Mutating a minibinder against an anaerobic ribonucleoside-triphosphate reductase-activating protein

The target is the anaerobic ribonucleoside-triphosphate reductase-activating protein from Erysipelotrichaceae, or possibly one domain of it.

Target sequence: MRYHNITKDDMLNGKGLRSVLWLAGCDHACPGCHNPITWSLQGGIEFDEEAKAELFASLDNDYIDGVTLSGGDPLNLHNRKDVTTLVKELKEKFPNKSVWVYTGYLYDDVKDLELMEYIDVLVDGKFIEAQLSPSIPWVGSSNQKVIDVKKTREADRIIVV

Starting binder sequence: MSEEEKKLKELAKEIKEKYEGKIVDFEFIKNIFEKFKEEHGVPELTIEPMSNMRGNRQLTVTFGEVKVVVAFHRVNDKGRAEVFIR

Folding the sequences together gives this model.
């Protein structure tokens, strides 16, 4: 998989202070998308061992609450295998840090993926410009949900954070 | 920690006490840190702005071992402040 950037000390893309991995690849092409540069699967650079080492080093501080996967769509079909590997490694190395994933897919469409076992929060749904909602934390539009994945899986119904 | 690091941390605590949870102007808070940088002669102090697509903004201020992050969760053309100090 490929990525554009790792932003550090980020308080804007999930709860607390986080590292954010901005992945390449998105098929949603949402009108008014905030990250159109991330749509191409050939954008950015290779997420290699050096990139992973940078990400993991950024998380190895007591004041960092976790990691957010965003950018294009981390759950794009071309990213799913590598994202699954990454979130497993993240939970093994940092079991007490939260993993957040932004996706244009709906929870019900992705709930059976293996990677769902290793993420704490899913922000689901496509950005819909007509439903722009700046006052709702961590979403761009009001159709999106901030889902507690563990509680949702245990209850077998969507539980928001 | 140096004397200027301690002073920065105390400034950040005052900002947190006054503005945490309140709607404030981004440039107002940024100018407080820029004035501190100039007045204390600490050119290696960094003030890094960032924004997301929803119009939320943050400042990351770093000097020595001190790190301050001020998030501005958008309310019209201003933001509700959230302050982290380490």
């Amino acid at each position: 998989m490929r990525y554009h950037n790792i932003t550090k000390d980020d308080m804007l893309n999930g709860k607390g202070l986080r590292s954010v991995l901005w992945l390449a690849g998105c098929d949603h092409a949402c009108p008014g998308c905030h990250n159109p540069i991330t749509w191409s699967l050939q954008g950015g650079i290779e997420f290699d061992e050096e990139a992973k080492a940078e990400l993991f080093a950024s998380l190895d501080n007591d004041y960092i609450d976790g990691v957010t996967l965003s950018g294009g769509d981390p759950l794009n079909l071309h990213n799913r295998k590598d994202v699954t590997t990454l979130v497993k490694e993240l939970k093994e190395k940092f079991p007490n840090k939260s993993v957040w994933v932004y996706t244009g897919y709906l929870y019900d469409d992705v709930k059976d993926l293996e990677l769902m076992e290793y993420i704490d929060v899913l922000v689901d749904g496509k950005f819909i410009e007509a439903q722009l909602s700046p006052s709702i934390p961590w979403v761009g539009s009001s159709n999106q949900k901030v889902i507690d994945v563990k509680k949702t899986r245990e209850a077998d119904r969507i539980i928001v954070v | 920690m140096s004397e200027e690091e301690k002073k920065l941390k105390e400034l950040a605590k005052e900002i947190k006490e006054k503005y945490e949870g309140k709607i404030v102007d981004f440039e107002f808070i940024k100018n407080i840190f820029e004035k501190f940088k100039e007045e204390h002669g600490v050119p290696e102090l960094t003030i890094e702005p960032m924004s997301n697509m929803r119009g939320n903004r943050q400042l990351t201020v770093t000097f020595g071992e001190v790190k301050v992050v001020v998030a501005f969760h958008r309310v019209n053309d201003k933001g509700r402040a959230e302050v982290f100090i380490r």

Every structure and binding outcome here is a computed prediction, and nothing has been measured.

What does isoleucine in place of the binder's Gln58 do? Result: the mutant is predicted to bind far worse, with no reliable bound structure. From the third strand, glutamine hydrogen-bonds to the backbone of target Asp9 and Met11 and rests against Leu12. Isoleucine's side chain cannot form hydrogen bonds, which probably explains the loss.

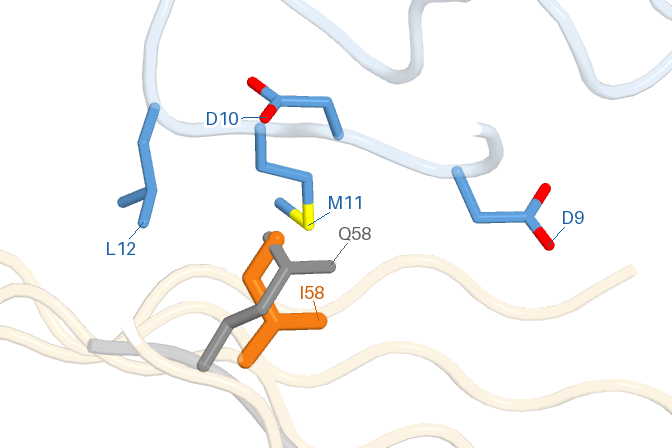
Isoleucine in place of Gln58 near target Asp9, Met11 and Leu12, with the old side chain gray, the new one orange and target residues blue. Dashes in these pictures mark polar contacts in a single prediction; the text counts only contacts that most of the models share.

How about alanine in place of Glu82, on the fifth strand? Result: the modelled interaction gets much weaker, and its arrangement becomes uncertain. Glutamate lies against target Met11, which alanine may be too short to cover.

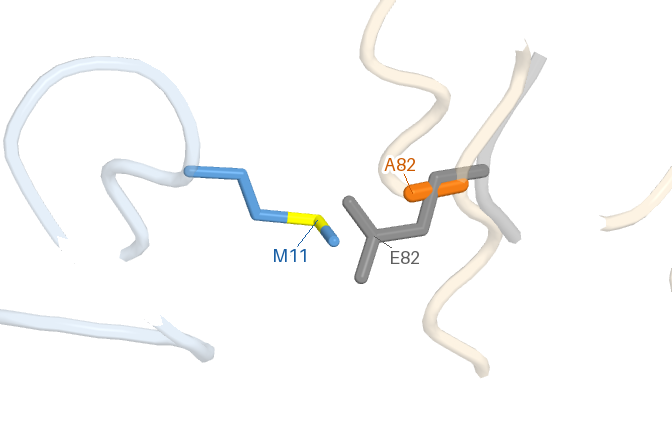
Alanine in place of Glu82, beside target Met11.

What happens with phenylalanine in place of Lys67, on the fourth strand? Result: predicted binding is about the same. Lysine's salt bridge to target Asp9 goes, while the ring touches target Asp9, Leu17 and Tyr63. The salt bridge seems dispensable, and the starting design remains the parent.

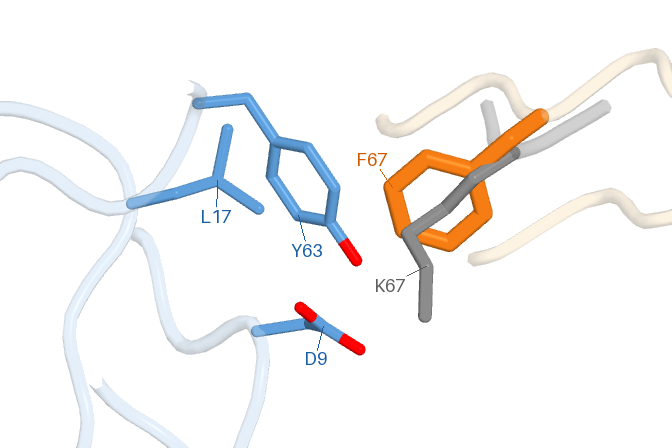
Phenylalanine in place of Lys67, with target Asp9, Leu17 and Tyr63.

What about histidine in place of Val69, with valine in place of Phe84? Result: this mutant is predicted to bind better and becomes the parent. On the fourth strand, His69 keeps target Leu17 and exchanges Met11 for Asp9, a plausible neighbor for a polar ring. On the fifth, Val84 keeps target Met11 and Leu17 but loses Tyr63. Binder Arg86 takes over the Asp9 salt bridge from Lys67, and Glu82 bonds to the backbone of target Gly16. Neither mutation can be credited alone.

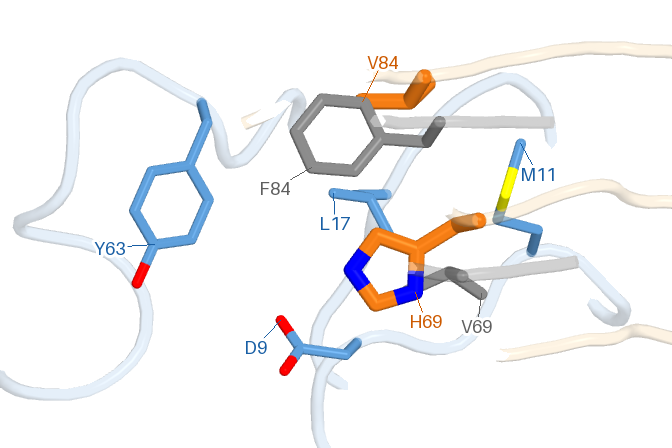
Histidine in place of Val69 and valine in place of Phe84, with target Asp9, Met11, Leu17 and Tyr63.

How do glutamine in place of Glu82 and phenylalanine in place of Arg86 fare? Result: the pair is far inferior by the score. Gln82 still touches target Met11 but drops the Gly16 bond. Phe86, on the fifth strand, meets target Leu17 and Tyr63, yet cannot reproduce arginine's salt bridge to Asp9 or hydrogen bond to Tyr63. Binder Lys67 pairs with Asp9 again, apparently without making up the difference.

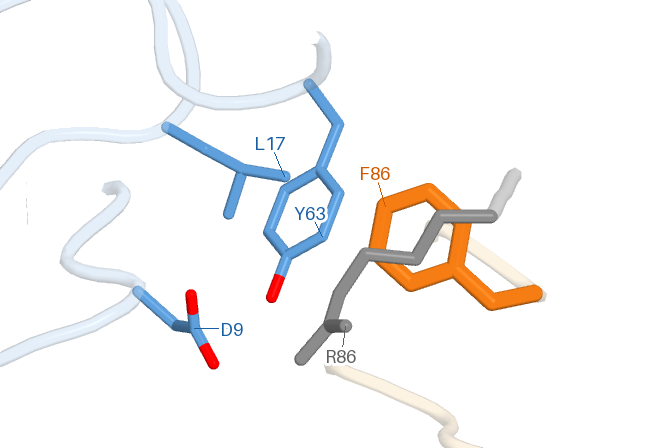
Phenylalanine in place of Arg86, with target Asp9, Leu17 and Tyr63.

What follows from serine in place of Arg54 and asparagine in place of Gln58? Result: predicted binding falls sharply, leaving no dependable pose. Arg54 extends from a loop to hydrogen-bond with target Asn13 and the Leu12 backbone, and lies against Val139 and Gly140. Both replacements are polar but shorter, so one or both may fall short of their partners.

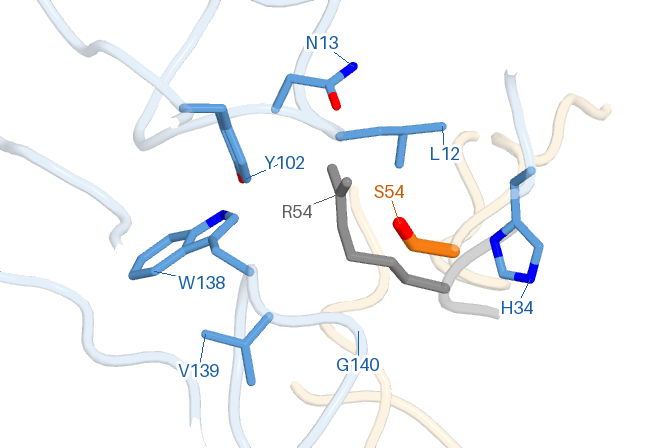
Serine in place of Arg54, overlaid on the parent's pose near target Leu12, Asn13, Val139 and Gly140.

And lysine in place of Met53, with glutamine in place of Glu82? Result: together they are predicted to be harmless, with no gain, and the parent stays. In the loop, Lys53 still touches target His34 and bonds to its backbone. Gln82 again keeps target Met11 and loses Gly16. This suggests that length matters more than charge at 82, and that Phe86 was the likelier cause of the earlier drop.

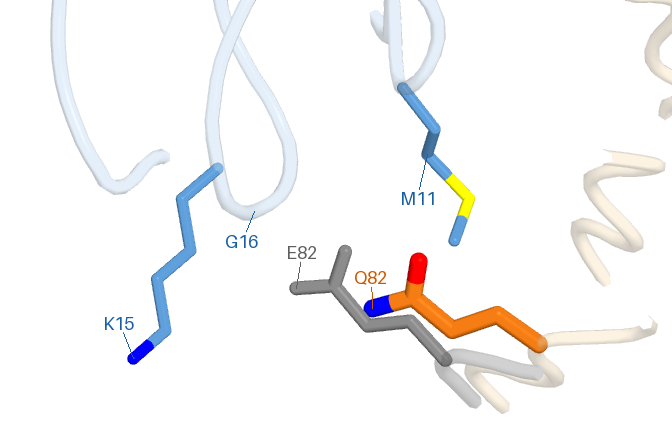
Glutamine in place of Glu82, with target Met11, Lys15 and Gly16.

What is the effect of glutamine in place of Met50, on the second strand? Result: the modelled interaction is essentially unchanged, so methionine stays. It leans on target Leu12, whereas glutamine finds no consistent partner. That contact appears to contribute little.

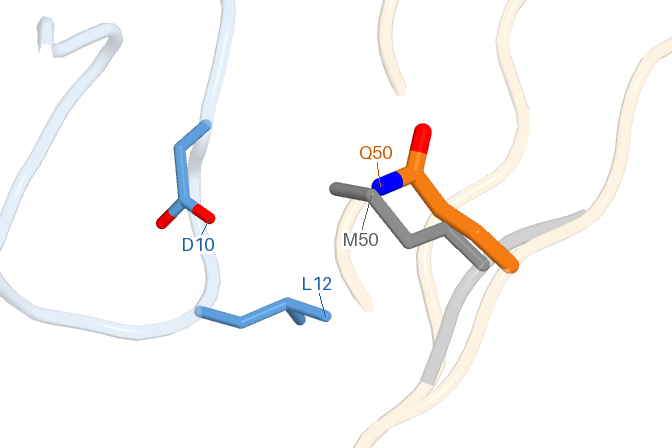
Glutamine in place of Met50, near target Asp10 and Leu12.

How does asparagine in place of Ala71 do? Result: it is predicted to be very harmful, and no convincing complex forms. Alanine's methyl group sits against target Met11 from the fourth strand. A larger, polar side chain probably fits poorly against that greasy residue.

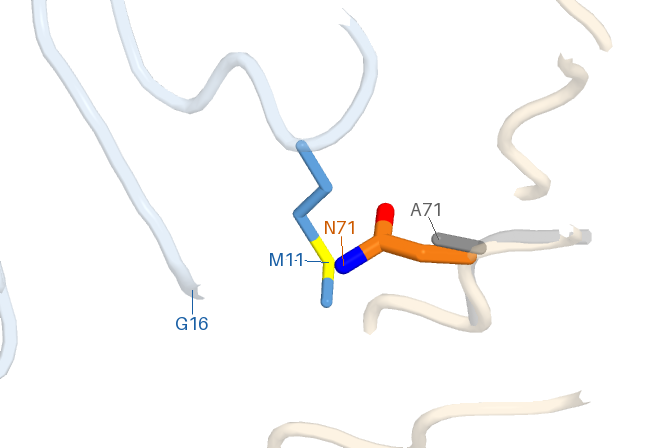
Asparagine in place of Ala71, overlaid on the parent's pose beside target Met11 and Gly16.

What about lysine in place of Arg54, plus glutamine in place of Arg57? Result: the mutant scores about level with the parent, which is retained. Lys54 loses the hydrogen bonds to target Leu12 and Asn13 but keeps Val139 and Gly140 and adds His34. Position 57, on the third strand, only grazes target Leu12 either way. A long, positive side chain may be enough at 54.

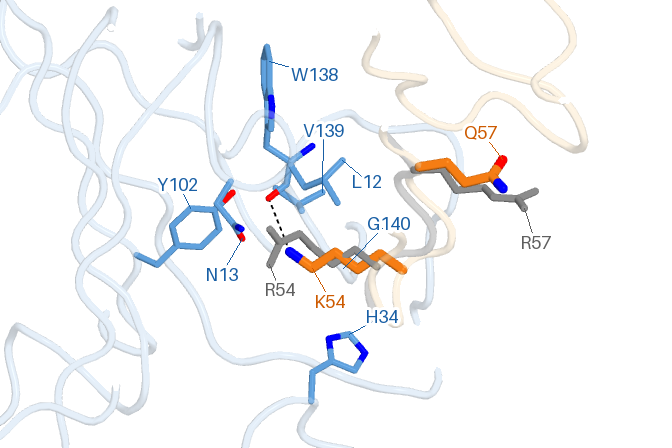
Lysine in place of Arg54 and glutamine in place of Arg57, near target Leu12, Asn13, His34, Val139 and Gly140.

What comes of tryptophan in place of both His73 and Arg74, on the fourth strand? Result: the mutant is predicted to bind worse. Trp73 touches target Met11 and Leu12 instead of Trp138, Trp74 keeps target Pro134, and binder Glu82 loses its Gly16 bond. The bulky rings may disturb the fit, though the contacts give no clear cause.

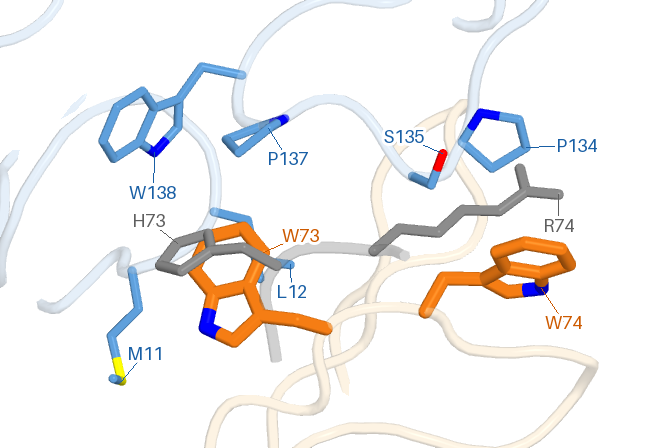
Tryptophan in place of His73 and Arg74, with target Met11, Leu12, Pro134 and Trp138.

How about phenylalanine in place of both Lys67 and Val84? Result: the modelled interaction gets stronger, making this the new parent, with His69 carried along. The restored Phe84 reaches target Tyr63 as well as Met11 and Leu17. Lys67 only brushed target Asp9, and Phe67 has no lasting contact. Binder Asn52, Arg54 and Asn56 gain contacts with target Asn13, Trp138 and Leu12, respectively. Fuller coverage of the hydrophobic patch is a plausible reason, although the two mutations are not separated here.

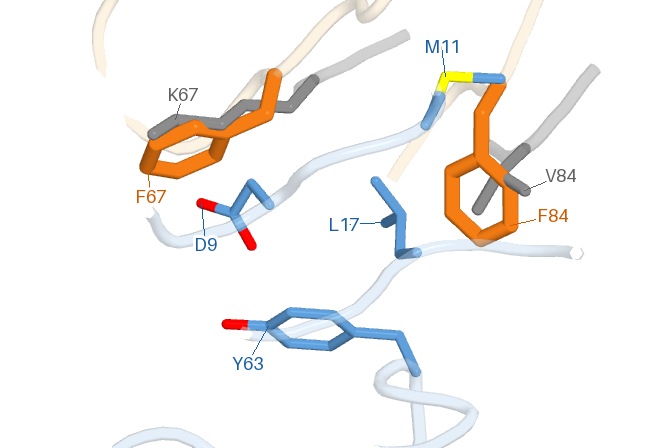
Phenylalanine in place of Lys67 and Val84, with target Asp9, Met11, Leu17 and Tyr63.

What do serine in place of His69 and tyrosine in place of Phe84 bring? Result: predicted binding is far worse. Serine gives up target Asp9 and Leu17 and scarcely reaches Met11, while tyrosine loses target Tyr63. Binder Arg86 also loses its salt bridge and hydrogen bond, suggesting that these positions work as a cluster.

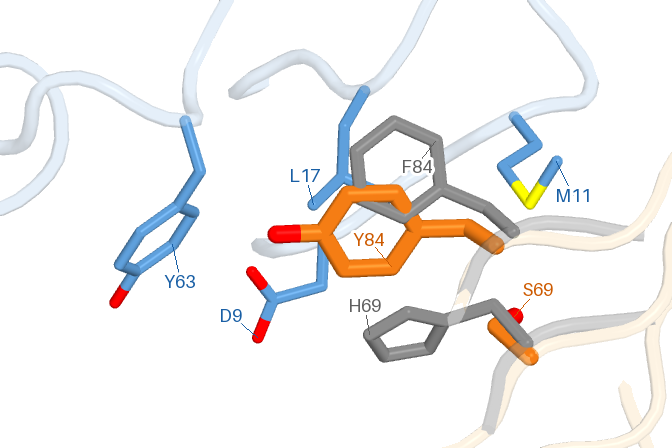
Serine in place of His69 and tyrosine in place of Phe84, with target Asp9, Met11, Leu17 and Tyr63.

What happens with isoleucine in place of His69 and lysine in place of Arg86? Result: by the score, this mutant is greatly inferior. Isoleucine keeps target Asp9 and Leu17 and adds Met11. Lysine touches target Tyr63 but neither hydrogen-bonds to it nor pairs with Asp9. Positive charge alone may not replace arginine's forked tip, though isoleucine could share the blame.

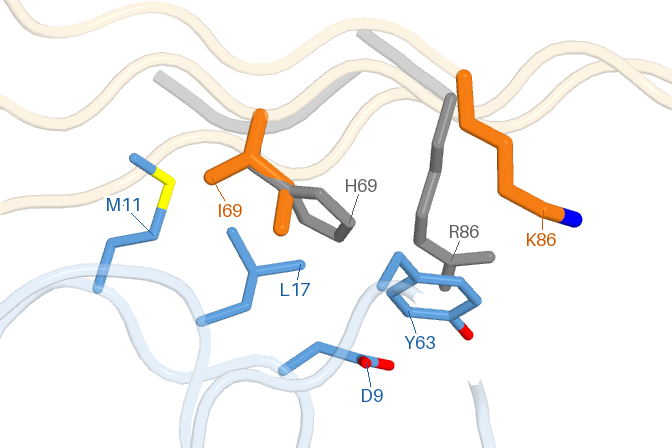
Isoleucine in place of His69 and lysine in place of Arg86, with target Asp9, Met11, Leu17 and Tyr63.

What does proline in place of Met53 do? Result: it is predicted to be helpful, and the mutant becomes the parent. Both residues touch target Trp22, His34 and Asn35 and bond to His34 through their backbone, so the contacts do not explain the gain. Proline may stiffen the loop in a suitable shape.

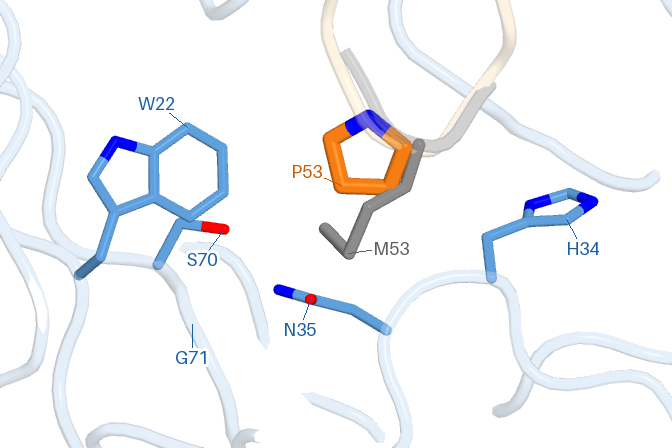
Proline in place of Met53, with target Trp22, His34 and Asn35.

How do tyrosine in place of Arg54 and glycine in place of Arg57 fare? Result: the modelled interaction gets weaker. In this parent, Arg54 hydrogen-bonds to target Asn13 and Tyr102 and to the backbone of Leu12 and Trp138. Tyrosine keeps only the packing against target Val139 and Gly140. Since lysine was tolerated without such bonds, lost charge or flexibility may matter. Gly57 still skims target Leu12 but could loosen its strand.

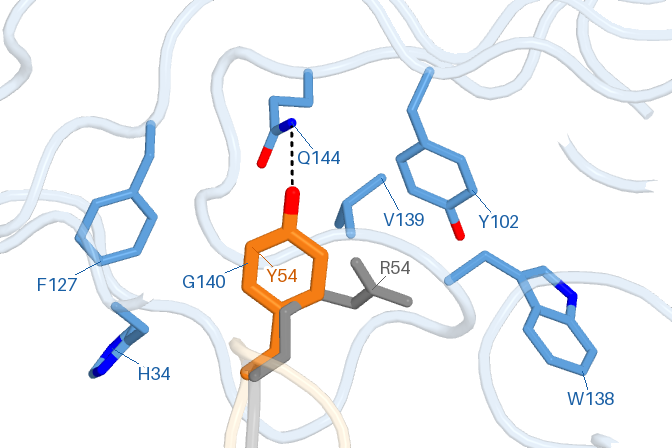
Tyrosine in place of Arg54, near target Tyr102, Trp138, Val139 and Gly140.

The best design overall carries Pro53, Phe67 and His69. It is predicted to bind far better than the start, through a confidently modelled interface.

Final binder sequence: MSEEEKKLKELAKEIKEKYEGKIVDFEFIKNIFEKFKEEHGVPELTIEPMSNPRGNRQLTVTFGEVFVHVAFHRVNDKGRAEVFIR

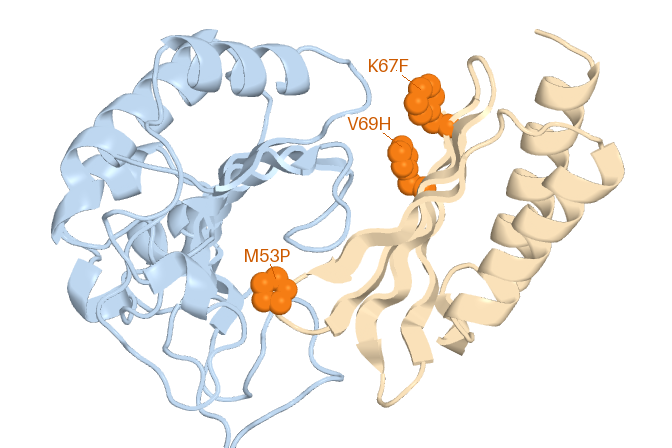
The final complex, with the target pale blue, the binder pale orange and side chains that differ from the start as orange spheres.

The predictions favor a binder sheet that covers target Met11, Leu17 and Tyr63, using small Ala71, aromatic Phe84 and a side chain as long as glutamate or glutamine at 82. Around target Asp9 they favor polar partners: Gln58 for the backbone, His69 alongside, and Arg86 bridging to Tyr63. In the binder's loop, they favor proline at 53 against target His34, and arginine or perhaps lysine at 54 against target Val139 and Gly140. Binder positions 50 and 67 look forgiving.

The predictions argue against isoleucine at 58, asparagine at 71 and alanine at 82. On the less certain evidence of paired mutations, they also discourage replacing His69 or Arg86, shortening Gln58, putting serine or tyrosine at 54 or tyrosine at 84, and placing tryptophans at 73 and 74.